# Antibody substitutions at the surface of an Eisenbergiella DNA helicase

Target, the helicase or possibly one domain of it: MIREIKQIVENYINNRNMASLVIGTYDGKYIVTDKQKMKIPMSCVAGNLLSSLKIGDRVYLFQNDGGADFYLLEIIGLPAVLEERKP

Starting antibody Fv, heavy and light chains: VH: EVQLVQSGAEVKKPGESLNISCKASGYTSDNLNIAWVRQLPGKGLEWMGIINVEESQSRYSPSFQGQVTISADKSISTAYLQWRSLKASDSAVYYCARFDFAYYYFDLWGRGTLVTVSS VL: QSVLTQPPSVSGAPGQRVTISCAGSSSLVGYILNFYWYQQLPGTAPKLLIYGDDERPSGVPDRFSGSKSGTSASLAITGLQAEDEADYYCQSYLLEPKLRIVFGTGTKVTVL

Here is the predicted structure of the unmutated complex.
Amino acid sequence: MIREIKQIVENYINNRNMASLVIGTYDGKYIVTDKQKMKIPMSCVAGNLLSSLKIGDRVYLFQNDGGADFYLLEIIGLPAVLEERKP
Amino acid sequence: EVQLVQSGAEVKKPGESLNISCKASGYTSDNLNIAWVRQLPGKGLEWMGIINVEESQSRYSPSFQGQVTISADKSISTAYLQWRSLKASDSAVYYCARFDFAYYYFDLWGRGTLVTVSS
Amino acid sequence: QSVLTQPPSVSGAPGQRVTISCAGSSSLVGYILNFYWYQQLPGTAPKLLIYGDDERPSGVPDRFSGSKSGTSASLAITGLQAEDEADYYCQSYLLEPKLRIVFGTGTKVTVL
């Protein structure tokens, strides 16, 4: 009984896509997550830093609970001062 | 099966321009990252830069920034490496290779393009 | 100096074990690195041999093994065969401040 209930709860939690911090790398078209190697389309990503992304950039994303929405929180190593980034 | 087909060997003089190509044959994915790697005679491998062929988003190794141009034509799944003015020191074999940002490796290589620049 | 330094050559008799080091420079201290190995047979393009420090792609014999310690890596070839005579390159990458893909200096393996 208790084991079966724990299994049901565990399966439910795993299927909820709970909010989390995601780290990944921009490959020029997708953000490829470190965990599970998921390719996140840029249409699913919001944030003020999107136009600053260049191939190979490391990022932190926030994955929203209950949705497939991602927010670009940080480009790791990018200075706070605005710079023109080369192609 | 997927292959990277590189253009043929080139014999050039200093000051001439050159454009060599790397075509992904049999490729069905909508996301292709191609890197260029130089191998000087009797020397090791040097990463020159990388391009996402679909988005034409590129990045250069610091040693090659401003020395070459990397470009792509997504309609034919082809990446290019171009020199405006060749030097004798550019004589090398140039490989293209597919780079995977999930695993950070080169899992598919072209056969290489021999470039000979002699005065 | 090179970011990833390998011995220029190593040699062994058939059936022996050889190892190839890939020593990261002091500039790599503080980075978490993953290492990759490529085999380049004479006159051919490189081929992926080891990824993720110690993983073998399908078709690579288990006599090839990789390991990592800090900023350095090692490739071991056991049961050395004549067909193993090639150049071997380690590879890593740096992501900060910018993407930089780095190959080792290369090691020629000679089978005696």

The site comprised target strand residues such as Thr25, Lys37, Gly56 and Arg58, and loops carrying Asp27 to Tyr30, Lys54 and Ile55. Numbering runs sequentially along each chain. All structures and outcomes were computed, so each verdict reflects a modelled interface rather than an experiment. Each trial was compared with the parent sequence, the best design up to that point.

## The heavy chain around target Asp27 and Ile55

The first trial combined heavy Asn31Trp, heavy Ile50Met and light Leu95Asp, and predicted affinity was far lower. In the parent, heavy Asn31 hydrogen-bonded to target Asp27, heavy Ile50 lay against target Ile55, and light Leu95 against target Arg58. The variant could not be placed reliably, leaving the cause open.

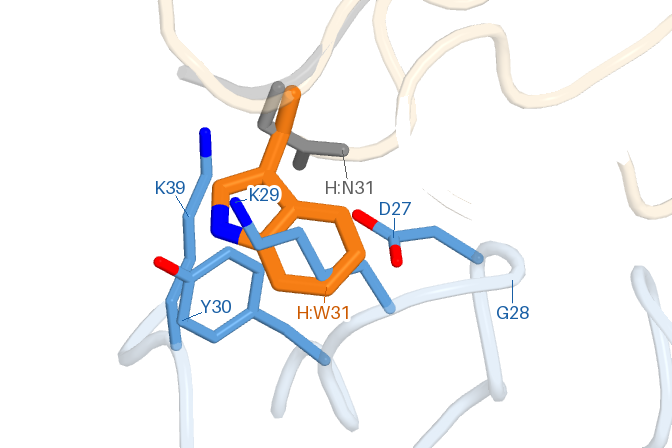
Heavy Asn31Trp overlaid on the parent pose near target Asp27 and Tyr30, with the old side chain gray, the new one orange and the target blue. The close-ups each come from a single predicted structure, whose polar contacts are dashed; the discussion ignores those that don't recur across predictions.

Heavy Asn31Val with heavy Phe101Ser was predicted to destabilize the complex severely. No dependable pose emerged. Valine cannot replace asparagine's hydrogen bond, and serine probably left much of the ring's space over target Thr25, Asp27, Ile55 and Gly56 empty.

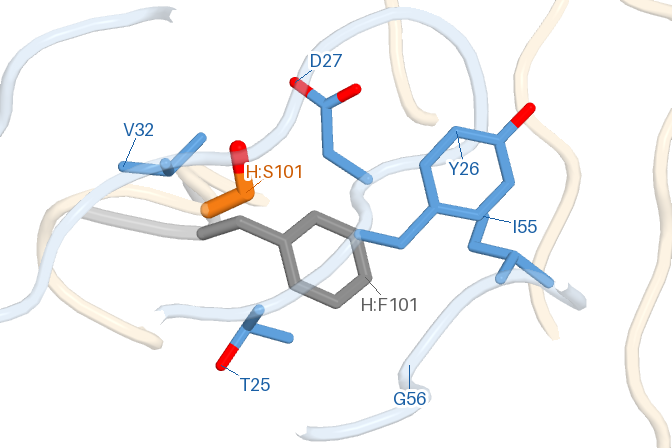
Heavy Phe101Ser overlaid on the parent pose, with target Thr25, Asp27 and Ile55.

Heavy Ile50Tyr with light Leu95Arg was far inferior by the score, and its binding mode was unresolved. Tyrosine may have crowded target Ile55, or the new arginine may have repelled target Arg58.

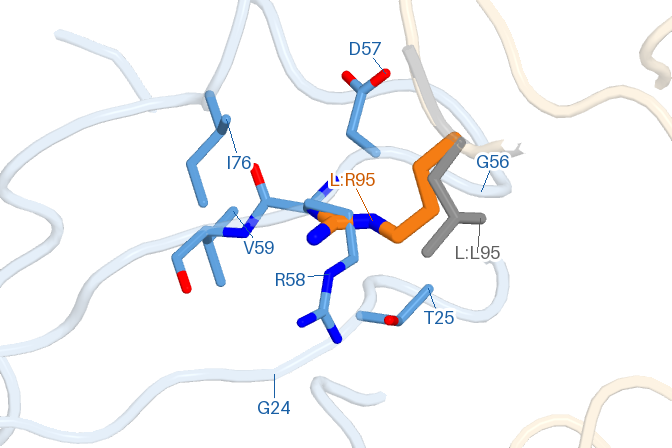
Light Leu95Arg overlaid on the parent pose beside target Arg58.

Heavy Asn33Tyr alone was predicted to weaken binding greatly. Asparagine had only grazed target Asp27 and Ile55, yet the variant had no trustworthy pose. There was perhaps no room for a ring.

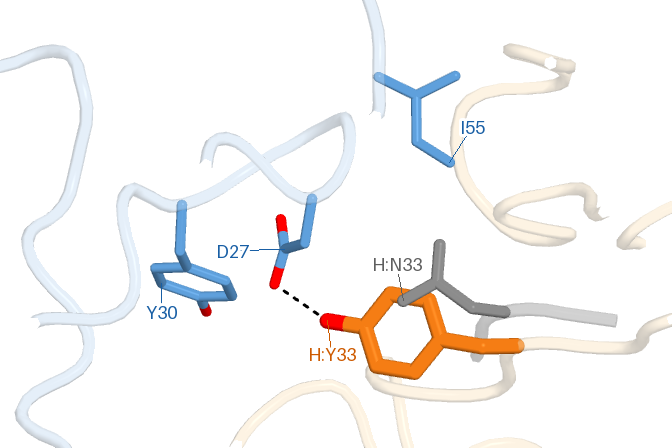
Heavy Asn33Tyr near target Asp27 and Ile55.

Heavy Gln57Asp gave higher predicted affinity and became the parent sequence. Aspartate kept glutamine's packing on target Gly28 and Ile55, adding a salt bridge to target Lys54 and a hydrogen bond to the Ile55 backbone. Heavy Ser58 also gained a backbone hydrogen bond to that lysine. A short acidic side chain apparently suited this loop.

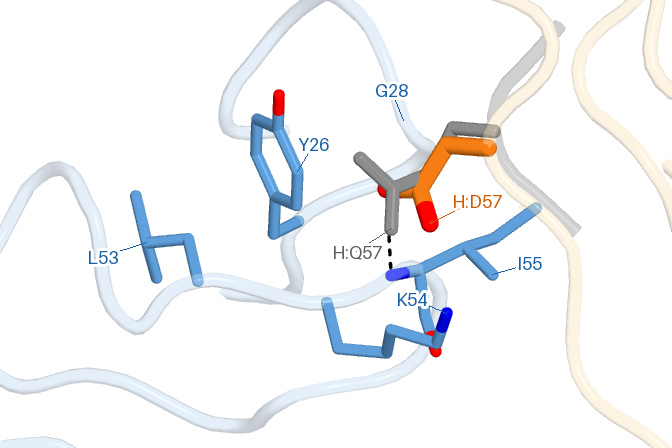
Heavy Gln57Asp with target Gly28, Lys54 and Ile55.

## Target Thr25 and the surrounding surface

Heavy Ser58Lys with light Leu95Phe was predicted to stabilize the complex, and both were carried forward. Heavy Lys58 retained the backbone hydrogen bond. Light Phe95 reached target Thr25 as well as Arg58, while light Pro97 settled against target Gly77. This broader packing may have outweighed the loss of heavy Asp57's salt bridge, though neither substitution was tested alone.

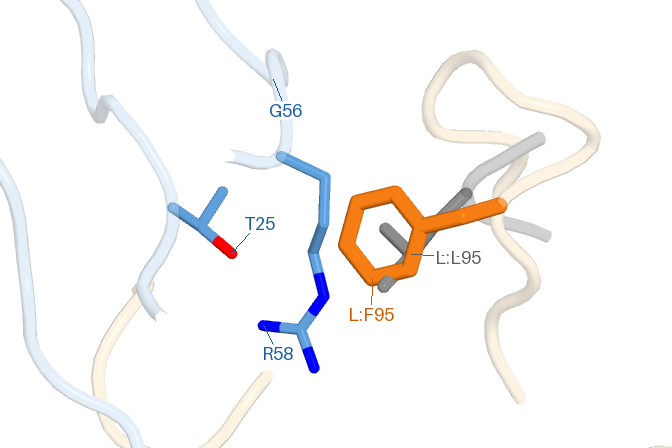
Light Leu95Phe with target Thr25 and Arg58.

Predicted affinity was much lower with heavy Asn33Lys, heavy Phe101Asn and light Phe95Ser. No credible pose was found. Both rings covering target Thr25 had given way to small polar groups, and a long charged chain had entered near target Asp27 and Ile55. Any of these could have contributed.

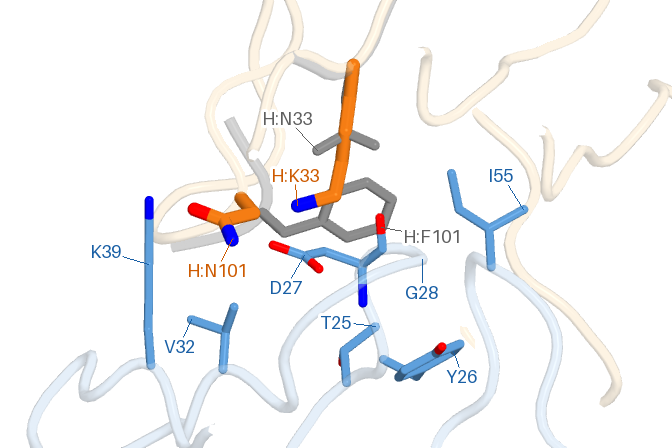
Heavy Phe101Asn and Asn33Lys overlaid on the parent pose, with target Thr25, Asp27 and Ile55.

Heavy Glu54Asp with light Tyr31Lys left predicted affinity essentially unchanged, and the parent stayed. The shorter acid lost a marginal contact with target Lys29, and neither residue at light 31 engaged the target consistently.

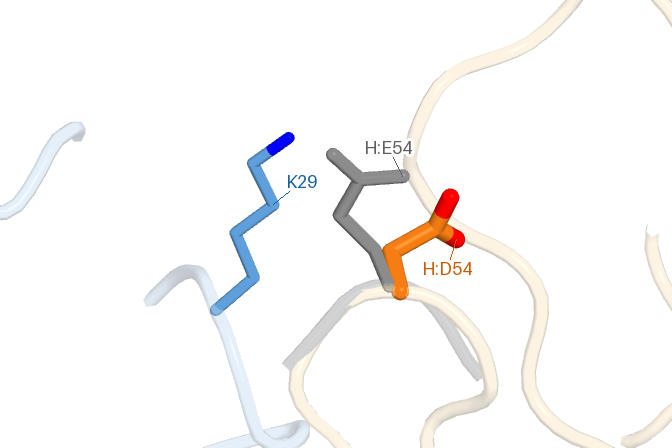
Heavy Glu54Asp near target Lys29.

Heavy Phe101Val with light Phe95Ile was predicted to weaken binding sharply. Valine kept target Asp27 and Ile55 but lost Thr25, Val32 and Gly56, while isoleucine reached only target Arg58. Heavy CDR2 also lost packing, despite some new contacts elsewhere. Hydrophobicity alone seemed insufficient without the reach of the rings.

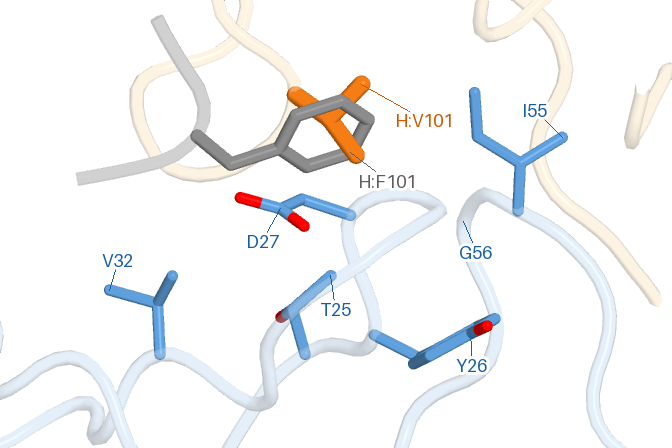
Heavy Phe101Val with target Thr25, Asp27, Val32 and Ile55.

## Target Tyr30, Lys37 and Gly56

Heavy Asn31Ser, light Tyr31Lys and light Lys98Gly together were superior by the score and formed the next parent. Serine preserved the hydrogen bond to target Asp27 and packing on Tyr30, giving up Lys29. Light Lys31 remained disengaged. Light Gly98 brushed target Gly56, and neighbouring light Leu99 gained a backbone-to-backbone hydrogen bond with that target residue. Glycine's flexibility may have allowed this, but the credit could not be divided.

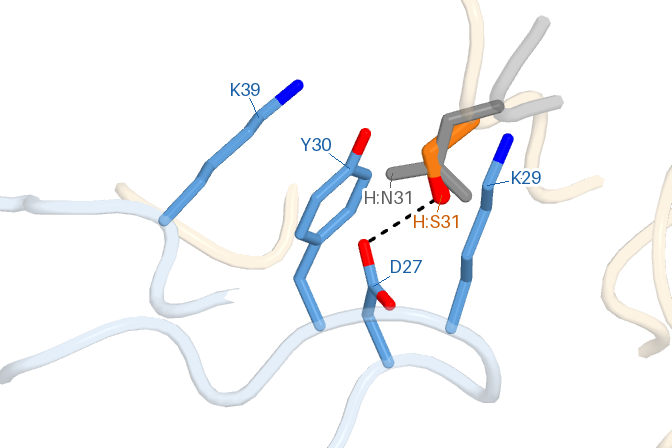
Heavy Asn31Ser with target Asp27, Lys29 and Tyr30.

Heavy Ile50Gly with heavy Ala102Trp was predicted to destabilize the complex greatly, and no reliable placement resulted. Glycine removed the side chain resting on target Ile55. Tryptophan added considerable bulk where alanine had packed against target Lys37 and hydrogen-bonded to it through the backbone.

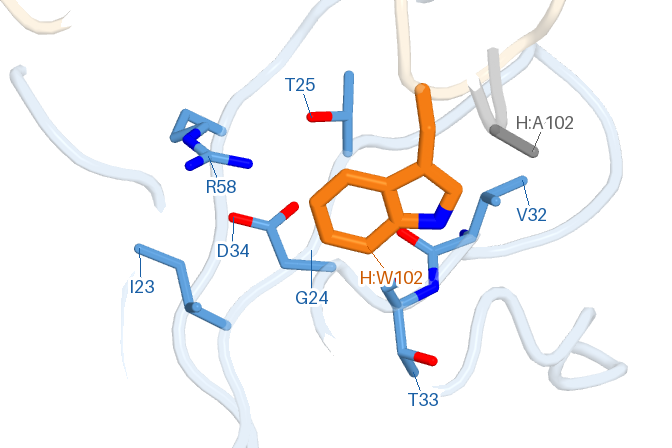
Heavy Ala102Trp overlaid on the parent pose near target Thr25, Val32 and Asp34.

Heavy Ser31Arg, light Phe95Asp and light Pro97Arg lowered predicted affinity. The new residues formed salt bridges with target Asp27, Arg58 and Asp57, respectively. However, light 95 lost target Thr25, heavy Phe101 lost target Val32, and heavy Asp30 lost its backbone hydrogen bond to target Lys29. Charge pairs pay a price for shedding water and apparently did not cover these losses.

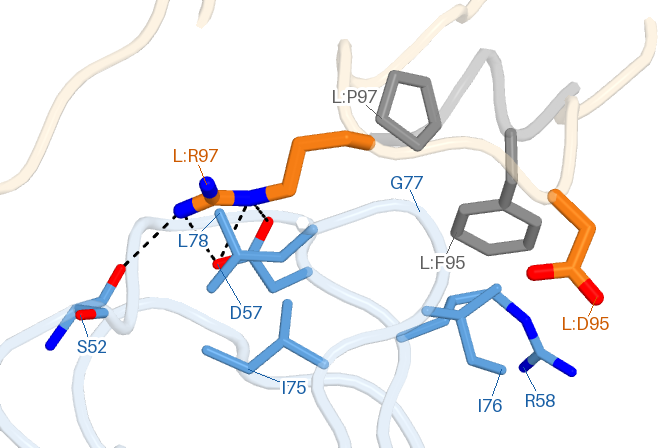
Light Pro97Arg and Phe95Asp with target Asp57 and Arg58.

## Heavy CDR2 and the target loops

Heavy Asp57Gln, Lys58Leu and Arg59Lys were together inferior by the score. Glutamine held only target Gly28, and leucine leaned on target Pro87. Lysine reproduced neither arginine's salt bridge to target Asp57 nor its hydrogen bond to the Ile55 backbone. The grip on that loop appeared looser, and light Leu99 also lost its hydrogen bond.

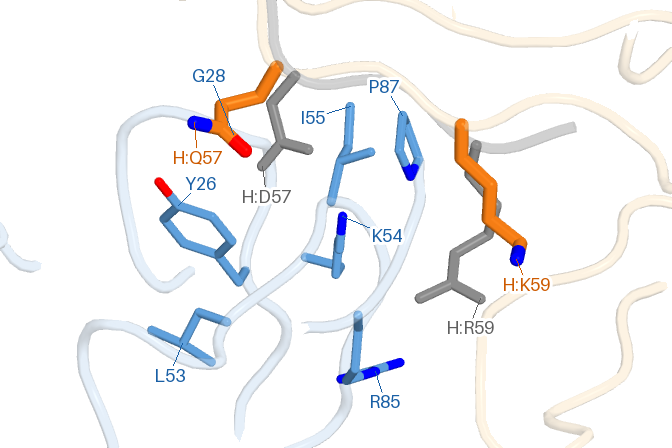
Heavy Asp57Gln and Arg59Lys with target Gly28, Ile55 and Pro87.

With heavy Ser31Val, Asn52Tyr and Arg59Phe, predicted affinity was far lower. The pose was too uncertain to interpret. The replaced residues had hydrogen-bonded to target Asp27, its backbone and the Ile55 backbone, respectively, so lost polar anchoring was a plausible cause.

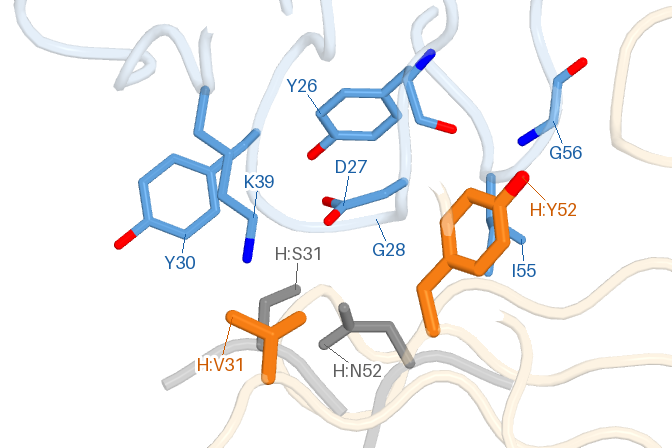
Heavy Asn52Tyr and Ser31Val overlaid on the parent pose, with target Asp27, Gly28 and Tyr30.

## Target Lys39 and the neighbouring loop contacts

Heavy Ser31Gly, heavy Ala102Tyr and light Pro97Ala were predicted to weaken binding. Tyrosine kept the hydrogen bond to target Lys37 and extended onto Val32 and Lys39. But glycine gave up target Asp27 and Tyr30, and alanine lost target Gly77, so the ring's own effect remained unknown.

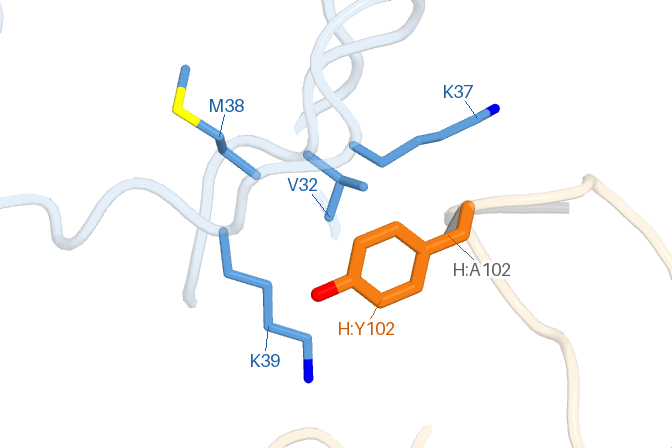
Heavy Ala102Tyr with target Val32, Lys37 and Lys39.

Heavy Ser31Arg alone also gave lower predicted affinity. Arginine still touched target Tyr30, but lost the Asp27 hydrogen bond and sat near positively charged Lys39. Heavy Asp30 lost its backbone hydrogen bond to target Lys29, although heavy Glu54 gained a salt bridge there. Taken with the tryptophan, valine and glycine variants, this suggested a preference for a small polar residue.

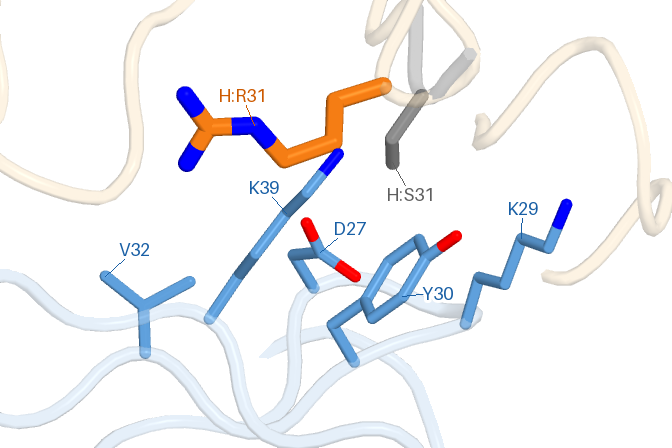
Heavy Ser31Arg with target Asp27, Tyr30 and Lys39.

Heavy Asp57Gln with light Leu99Pro was about level by the score and was not kept. Glutamine lost target Lys54 and the hydrogen bond to Ile55. Proline, which lacks an amide hydrogen, kept only packing on target Gly56. New polar contacts from heavy Asp30 to target Lys39 and heavy Asn33 to the target Asp27 backbone may have compensated.

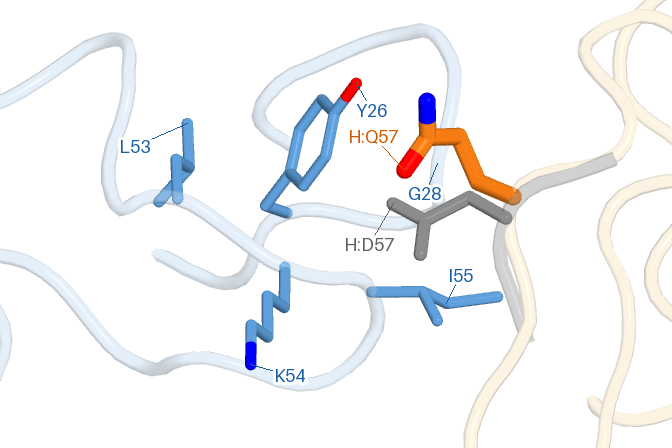
Heavy Asp57Gln with target Gly28, Lys54 and Ile55.

## What the predictions favor at this site

The best design carried heavy Asn31Ser, Gln57Asp and Ser58Lys, with light Tyr31Lys, Leu95Phe and Lys98Gly. Its interface was confidently modelled, and its predicted affinity was far higher than at the start.

Final sequence: VH: EVQLVQSGAEVKKPGESLNISCKASGYTSDSLNIAWVRQLPGKGLEWMGIINVEESDKRYSPSFQGQVTISADKSISTAYLQWRSLKASDSAVYYCARFDFAYYYFDLWGRGTLVTVSS VL: QSVLTQPPSVSGAPGQRVTISCAGSSSLVGKILNFYWYQQLPGTAPKLLIYGDDERPSGVPDRFSGSKSGTSASLAITGLQAEDEADYYCQSYLFEPGLRIVFGTGTKVTVL

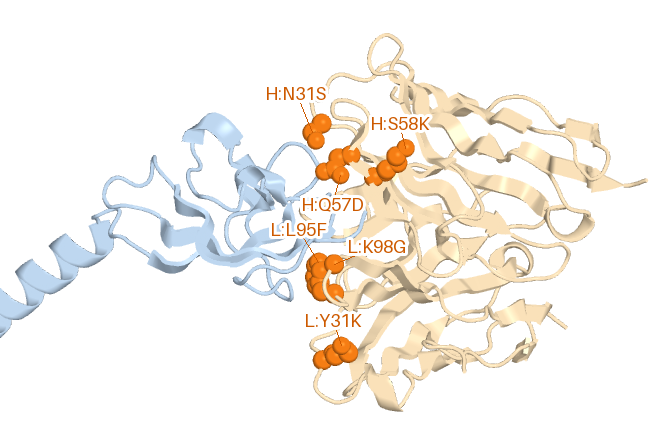
The final complex, with the target pale blue, the antibody pale orange and the side chains that differ from the start as orange spheres.

The predictions favored phenylalanines at heavy 101 and light 95 covering target Thr25, and isoleucine at heavy 50 against target Ile55. Around this packing they favored a small hydrogen-bonding residue at heavy 31 and asparagine at heavy 52 for target Asp27, plus arginine at heavy 59 for target Asp57 and the Ile55 backbone. Most of these preferences were inferred from combined substitutions.

Aspartate at heavy 57 helped on its own, although its advantage may depend on context. Glycine at light 98 accompanied a useful-looking backbone contact with target Gly56, while heavy 54 and light 31 appeared tolerant.

The clearest things to avoid were tyrosine at heavy 33 and arginine at heavy 31, each unfavorable alone. The predictions also argued against shrinking the two rings, or trading established packing and hydrogen bonds for extra salt bridges.